The target is a bacterial transposase IS200-like domain-containing protein. Its site is a largely helical surface, with a hydrophobic patch next to a pair of arginines.

Target sequence: MSQSLSKLYTHIVFHTKNNQDLIKADVENELYAYLGGILKLNNCVPIKINGVEDHVHILCIMSKNIALADLLEELKRNSSRWIKTKGVNYKTFVWQGGYGGFSVSESIVKIVKRYIENQKEHHKTETFKEEYIRFLKEYDIDYDENYLWT

The starting design is an 80-residue minibinder: NEEEEKRKQKLIREYHAVKAVYDKELAKLKAQLQKVKDAAEKRGGFTEEEEKEENELERKIGEIDQAMVEAFDDVMRQIQ

Computed backbone of the complex, before any changes:
């Protein structure tokens, strides 16, 4: 019997158009479940999905057979289609173009999972924009402030 | 187990095959809709015929979007 040898842990972050508070309590848990389903249908393994009103965090094991950009397109397109069926308040739902994707080593995966579990607490004192810039700096990713939030 | 995984992968492949058909039809309908919108923009307004065509195209797009949500729900029920 062969074992799975792929461990491409990935921390994915993306947010609503213009950081609007579009993800409300009545849909958020279903949205997370729906995103998990999209991951499974693309041969990724969801580990933890959580967020607040303006963004989501995903920790998953990526399939070696899908490009990150293609997975993000699937996550955004299919979840947007689904959430627009949830009521008149969601007919104008839009994700922002762009995303963050960050590698996660096996040694810190439990720490990242706990961080994602505690999103509501983290964002009592930190905005999404502050959080995202901190991740970009931690990963030494160059960015242009003029295009980061558009 | 290995047999269960093969069944799941077959269902996932079938789902993606169905989705590809719907995505192709959506692309055609959205292109047609954009042509109507572009013509109306150049003229500065929609004709009555263009409004009717826009409404019909939007209805067809909505039907396909709903079918795609249902296909997703169906495959997820089968692979759980």
């Amino acid at each position: 019997m062969s074992q799975s040898l792929s461990k491409l842990y990935t921390h994915i972050v993306f947010h609503t158009k213009n950081n609007q508070d579009l993800i409300k309590a009545d849909v958020e848990n279903e949205l997370y479940a729906y995103l998990g389903g999209i991951l499974k249908l693309n041969n990724c393994v969801p580990i933890k999905i959580n967020g607040v009103e303006d963004h989501v965090h995903i920790l998953c094991i990526m399939s070696k057979n899908i490009a990150l950009a293609d997975l993000l397109e699937e996550l955004k397109r299919n979840s947007s289609r689904w959430i627009k069926t949830k009521g008149v308040n969601y007919k104008t739902f839009v994700w922002q173009g762009g995303y963050g994707g960050f590698s996660v080593s096996e040694s810190i995966v439990k720490i990242v999972k706990r961080y994602i579990e505690n999103q509501k607490e983290h964002h009592k004192t930190e905005t999404f924009k502050e959080e995202y810039i901190r991740f970009l700096k931690e990963y030494d990713i160059d960015y242009d402030e003029n295009y980061l939030w558009t | 187990n290995e047999e269960e995984e093969k069944r799941k992968q077959k269902l996932i492949r079938e789902y993606h095959a169905v989705k590809a058909v719907y995505d192709k039809e959506l692309a055609k309908l959205k292109a047609q809709l954009q042509k109507v919108k572009d013509a109306a923009e150049k003229r500065g307004g929609f004709t009555e015929e263009e409004e009717k065509e826009e409404n019909e195209l939007e209805r067809k797009i909505g039907e396909i979007d709903q079918a795609m949500v249902e296909a997703f729900d169906d495959v997820m029920r089968q692979i759980q």

The target's patch comprises Y34, G37, I38 and L41, and its arginines are R77 and R81. The binder lays two helices across them. All structures and binding outcomes here are model outputs, not measurements. Each trial makes substitutions in the incumbent, the best binder so far.

Trial 1 makes Q9M and F72L. Binder Q9 hydrogen-bonds to target loop residue N43, and binder F72 covers the hydrophobic patch. Judged against the incumbent, the pair confers greatly diminished predicted binding. No reliable pose emerges. Leucine may cover the patch less well than a flat ring, though the loss of the glutamine amide could also matter.

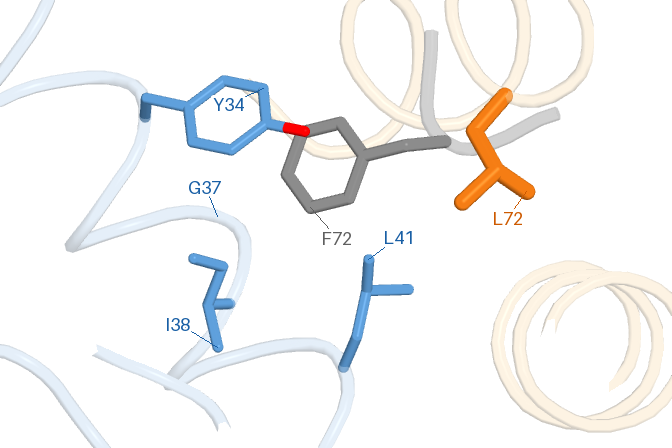
F72L, with the old side chain gray, the new one orange, and target Y34, G37, I38 and L41 blue. Only one of the repeated predictions is pictured each time, with dashes for its possible hydrogen bonds; the discussion ignores those that don't recur across predictions.

Trial 2 pairs Q9N, which shortens the partner of target N43, with I12Y, where isoleucine rests on target L41. The predicted outcome is a large loss. The binder cannot be placed with confidence; asparagine may fall short of its partner, or tyrosine may crowd the leucine.

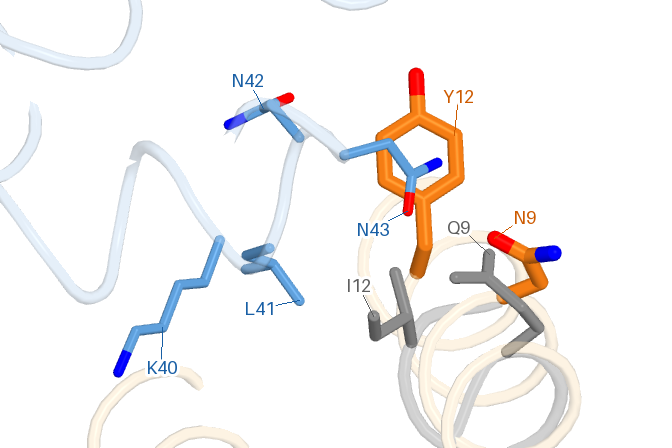
I12Y and Q9N beside target K40, L41, N42 and N43.

Trial 3 makes K19R and L26K. Binder K19 forms a salt bridge with target E74 but lies near target R77, while binder L26 grazes target R81. Modelled binding deteriorates. Binder R19 keeps the same neighbours, and K26 finds no lasting partner. The pose shifts, breaking the hydrogen bond to target N43 and moving the salt bridge with target R81 from binder D65 to D73. Extra positive charge near the arginines is a plausible cause.

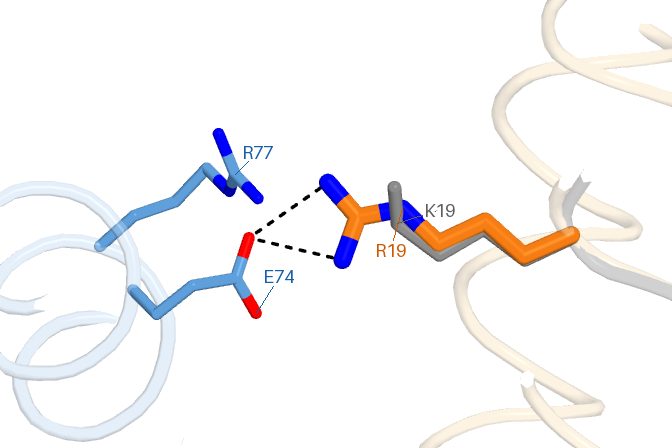
K19R near target E74 and R77, with the old binder laid onto the new pose.

Trial 4 combines H16E with F72Q. Binder H16 hydrogen-bonds to the backbone of target L41, part of the patch under binder F72. These substitutions are expected to make binding much weaker. There is no dependable pose, but glutamate cannot donate a hydrogen bond as histidine can, and glutamine probably makes a poor cover for the patch.

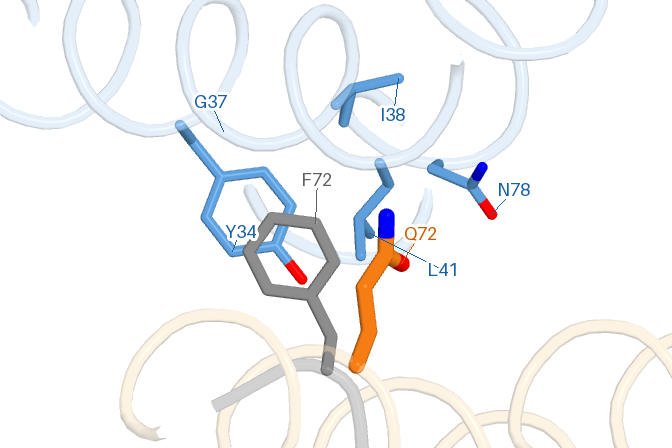
F72Q with target Y34, G37, I38, L41 and N78.

Trial 5 makes Q9F and Y15F, changing residues that touch target N43 and L41, respectively. Against the incumbent, they confer diminished predicted binding. The binder's placement is uncertain. Both remove polar groups, and losing the hydrogen bond to target N43 is one possible explanation.

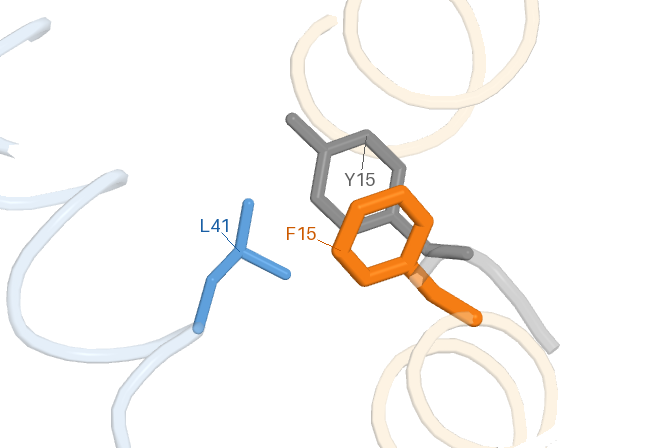
Y15F beside target L41.

Trial 6 introduces V69H and M76L. Binder V69 sits against target R81 and W82, and binder M76 against target G37 and L41. The computed outcome is a heavy loss. No convincing complex forms, perhaps because histidine is too large and polar for the valine's place, although the leucine may contribute.

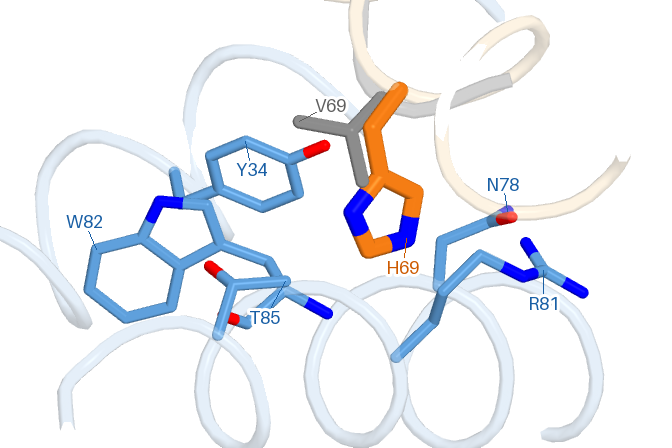
V69H laid onto the earlier pose, among target Y34, N78, R81, W82 and T85.

Trial 7 makes K19L, replacing the lysine near target E74 and R77, and A27D, at a position with no stable target contact. Predicted binding improves greatly, and both substitutions are carried forward. Binder L19 only brushes target R77 and N78, and binder D27 has no steady partner. The likely reason is electrostatic: relieving repulsion from target R77 and making the binder more negative may outweigh the lost salt bridge. Neither substitution can be credited alone.

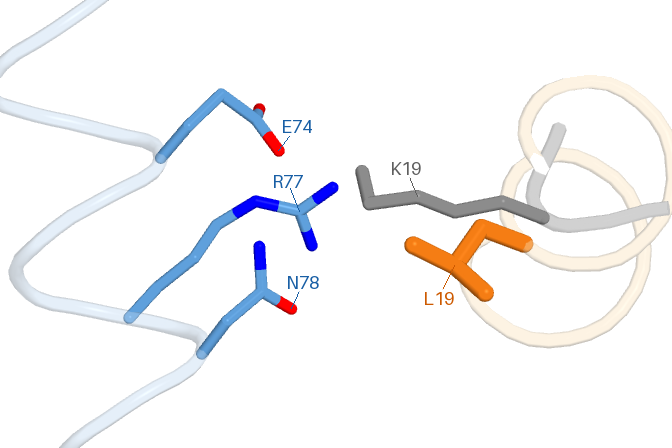
K19L near target E74, R77 and N78.

Trial 8 tests L19E and F72K, replacing the leucine that brushes target R77 and N78 and the ring on the patch. Adding them is expected to weaken binding sharply. No pose is trustworthy, but burying lysine's charge against hydrophobic residues is probably costly, and the glutamate could repel target E74.

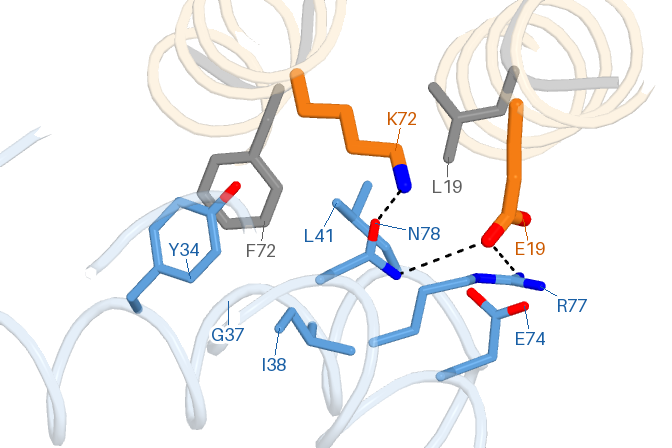
F72K and L19E with target Y34, G37, I38, L41, E74, R77 and N78.

Trial 9 makes L19I and D23L. Binder L19 lightly touches target R77 and N78, and binder D23 now forms salt bridges with both arginines. Relative to the incumbent, the pair reduces predicted binding. Binder I19 has no persistent contact, and L23 leans on target R77. Nonpolar contact seems a poor exchange for the charge pairing.

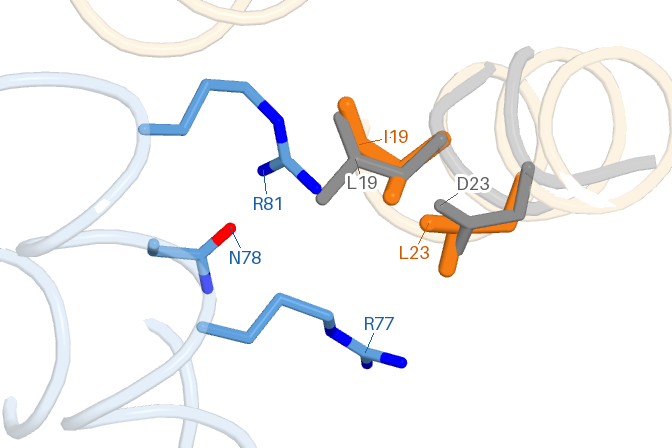
D23L and L19I near target R77, N78 and R81.

Trial 10 combines D23P, V75A and M76E. Binder D23 pairs with the arginines, while V75 and M76 both touch target L41. The predicted outcome is a large loss, with no settled pose. Each could hurt: proline removes the charge and can distort a helix, alanine offers less surface, and glutamate brings charge to the patch.

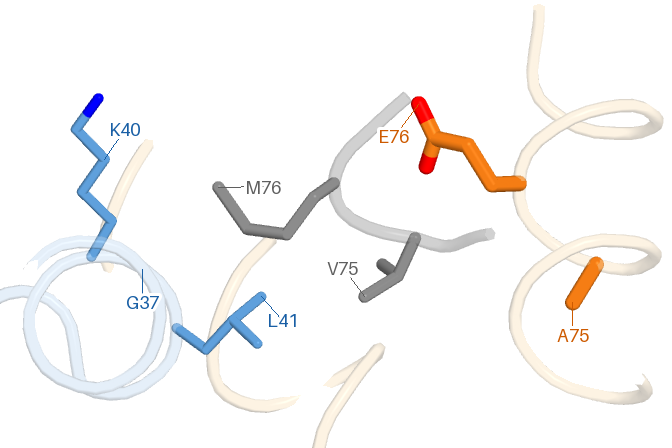
M76E and V75A laid onto the earlier pose, beside target G37, K40 and L41.

Trial 11 makes Y15R and H16L. Binder Y15 lies against target L41, and binder H16 bonds to that residue's backbone. Modelled binding deteriorates severely. The complex is poorly defined, but leucine cannot keep the hydrogen bond, and arginine may suit a nonpolar neighbour less well than tyrosine does.

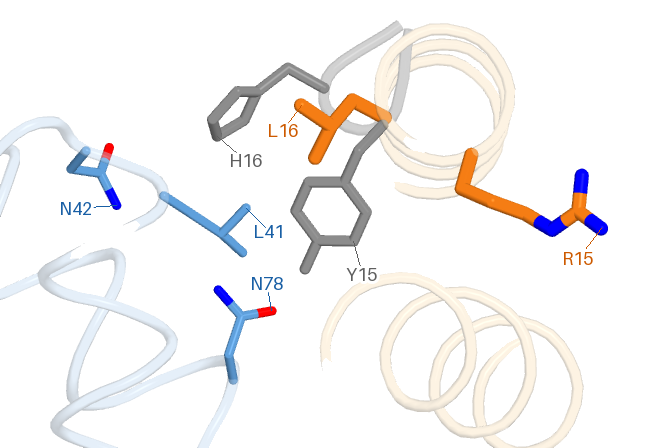
H16L and Y15R with target L41, N42 and N78.

Trial 12 introduces D65H and F72H. Binder D65 lies along target R81 and forms a salt bridge with it; binder F72 covers the patch. Adding the pair is expected to make binding tighter, and it joins the incumbent. Binder H65 stays against target R81 without the salt bridge, and binder H72 touches target Y34, G37 and L41, though no longer I38. Target R81 gains contact with binder L26 and loses it with binder V69. Histidine's flat ring may preserve much of phenylalanine's fit, but the contacts do not explain the gain.

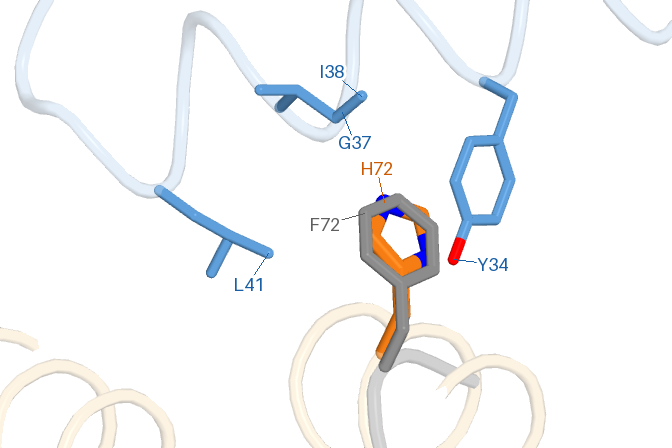
F72H against target Y34, G37, I38 and L41.

Trial 13 makes H65W and M68D, at residues lying against target R81, and H72L over the patch. Judged against the incumbent, they confer much poorer predicted binding. No clear pose results. Leucine again removes the ring at binder position 72, though tryptophan's bulk or the missing methionine could equally be responsible.

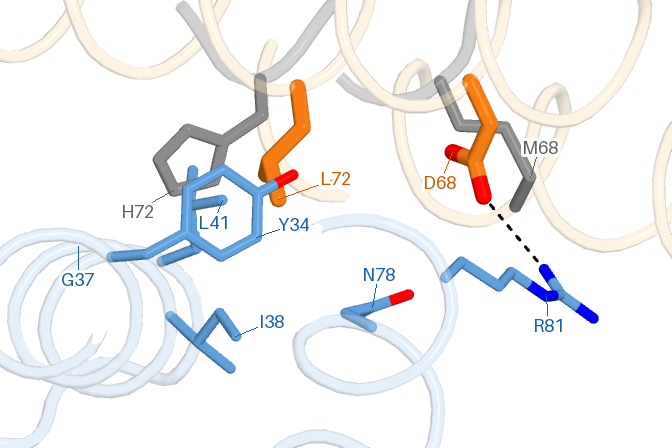
H72L and M68D with target Y34, G37, I38, L41, N78 and R81.

Trial 14 pairs Q9E with Y15F, at the contacts with target N43 and L41. The computed outcome is a large loss, and the binding geometry is unresolved. Y15F also features in trial 5, so the hydroxyl may matter, but binder Q9 changes both times and the effects cannot be separated.

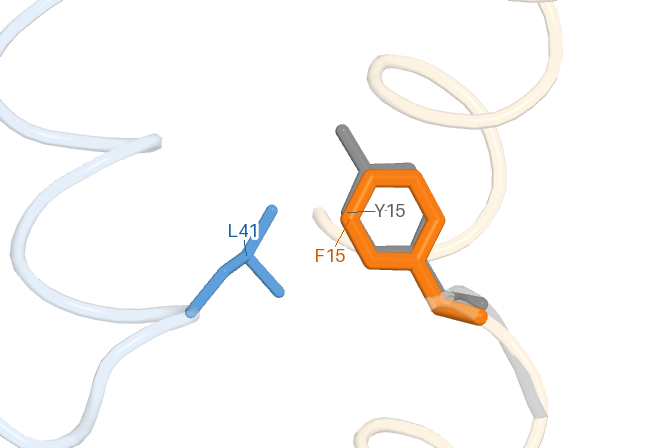
Y15F next to target L41.

Trial 15 makes H16F and L19I. Binder H16 bonds to the backbone of target L41, and binder L19 grazes target N78. Predicted binding declines. Binder F16 touches target L41 without a hydrogen bond, and binder I19 holds no steady contact. The missing bond may be the cause, although L19I also accompanies the loss in trial 9.

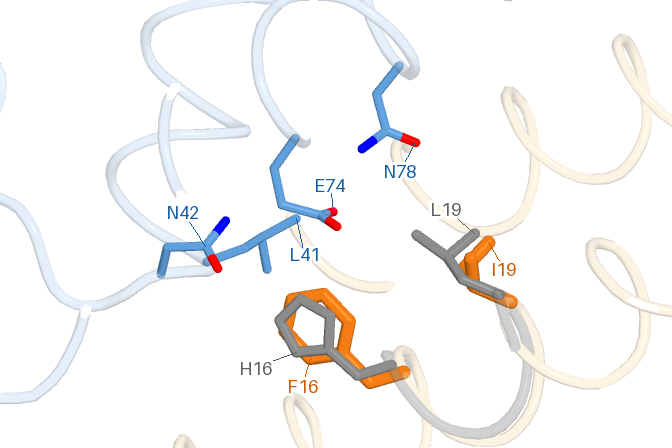
H16F and L19I near target L41, N42, E74 and N78.

Trial 16 tests D23H and M68V, replacing the aspartate that bridges both arginines and the methionine against target R81. They are expected to make binding far weaker. Binder H23 hydrogen-bonds to both arginines, and V68 still reaches target R81. Since contact survives, the loss probably reflects its quality: neutral hydrogen bonds replace salt bridges, and valine offers less surface than methionine.

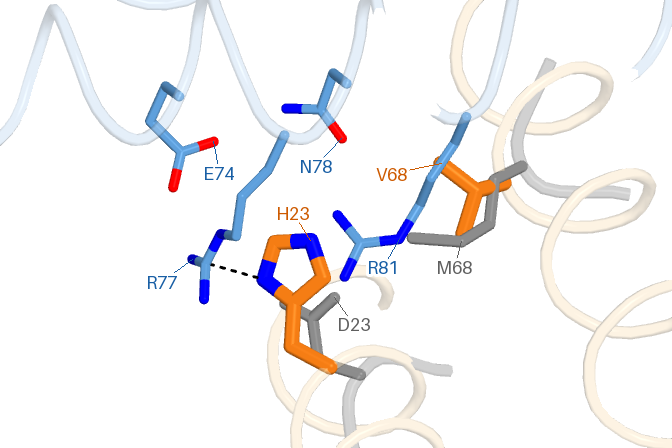
D23H and M68V with target E74, R77, N78 and R81.

Trial 17 makes L26Q and Q66K. Binder L26 rests on target R81, and binder Q66 skims target T85. Compared with the incumbent, the pair confers diminished modelled binding. Binder Q26 hydrogen-bonds to target R81, binder K66 lies against target T85, and contact with the patch grows. These additions do not account for a loss; as in trial 3, added positive charge may be unfavourable.

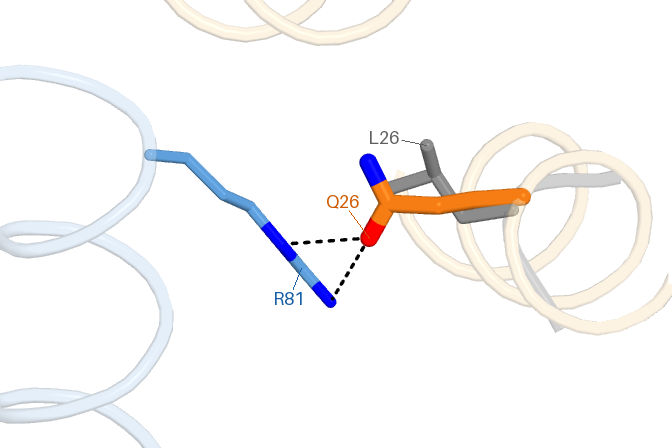
L26Q beside target R81.

Trial 18 combines H65Y, Q66E and M68V. Binder H65 and M68 both contact target R81, while binder Q66 just reaches target T85. The predicted outcome is a large loss, without a credible pose. Every replacement of binder M68 accompanies a steep decline, suggesting that its long side chain matters, though tyrosine may also crowd the arginine.

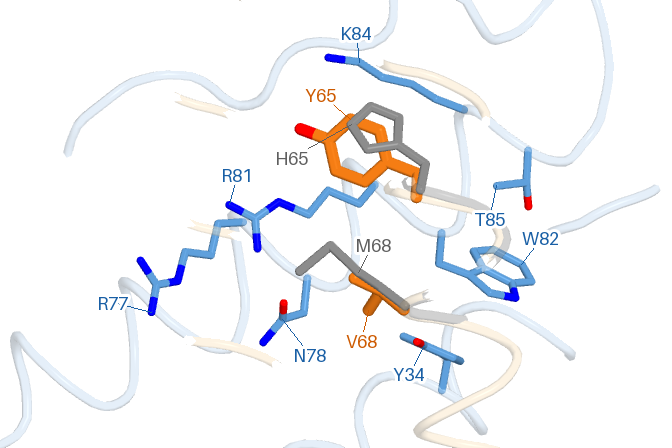
H65Y and M68V laid onto the earlier pose, with target residues including R77, R81, W82 and T85.

Trial 19 makes L26E, V75T and M76V. Binder L26 touches target R81, binder V75 touches target L41, and binder M76 spans target G37, K40 and L41. Predicted binding improves, and all three are kept. Binder E26 forms a salt bridge with target R81, while binder T75 and V76 stay on the patch. Binder H72 gains hydrogen bonds to the backbone of target Y34 and I38, and binder V69 meets target Y34. A benefit from the salt bridge would fit the losses with lysine and glutamine at binder position 26, but the shorter V76 may also let the helix settle better.

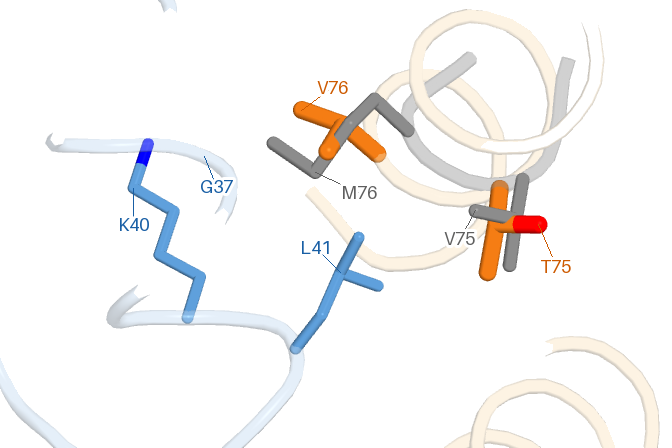
M76V and V75T against target G37, K40 and L41.

The best design is the product of trial 19, carrying K19L, L26E, A27D, D65H, F72H, V75T and M76V. It is predicted to bind far better than the start, and its interface is modelled with confidence.

Final sequence: NEEEEKRKQKLIREYHAVLAVYDKEEDKLKAQLQKVKDAAEKRGGFTEEEEKEENELERKIGEIHQAMVEAHDDTVRQIQ

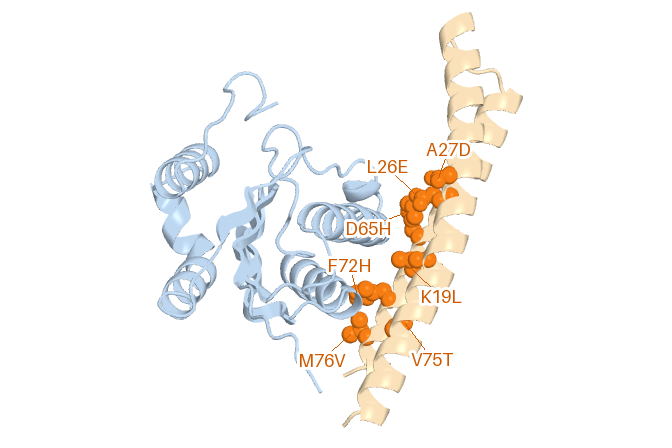
The final complex, with the target pale blue, the binder pale orange, and side chains that differ from the start as orange spheres.

Because the substitutions come in groups, preferences at single positions remain inferences. Facing target R77 and R81, the predictions favour acidic side chains at binder positions 23 and 26, with histidine at 65 and a long nonpolar methionine at 68 for packing. Nearby on the binder, they favour an uncharged leucine at 19 together with aspartate at 27.

Over target Y34, G37, I38 and L41, they favour a flat ring at binder position 72, where histidine can also bond to the target's backbone, surrounded by compact, branched side chains at 69, 75 and 76. They also favour keeping binder I12 and Y15 against target L41, and the hydrogen bonds from binder Q9 and H16 to target N43 and the L41 backbone. They disfavour added positive charge near the arginines, charged residues on the hydrophobic patch, bulkier side chains at binder positions 12, 65 and 69, and trading the salt bridges of binder D23 for neutral contacts.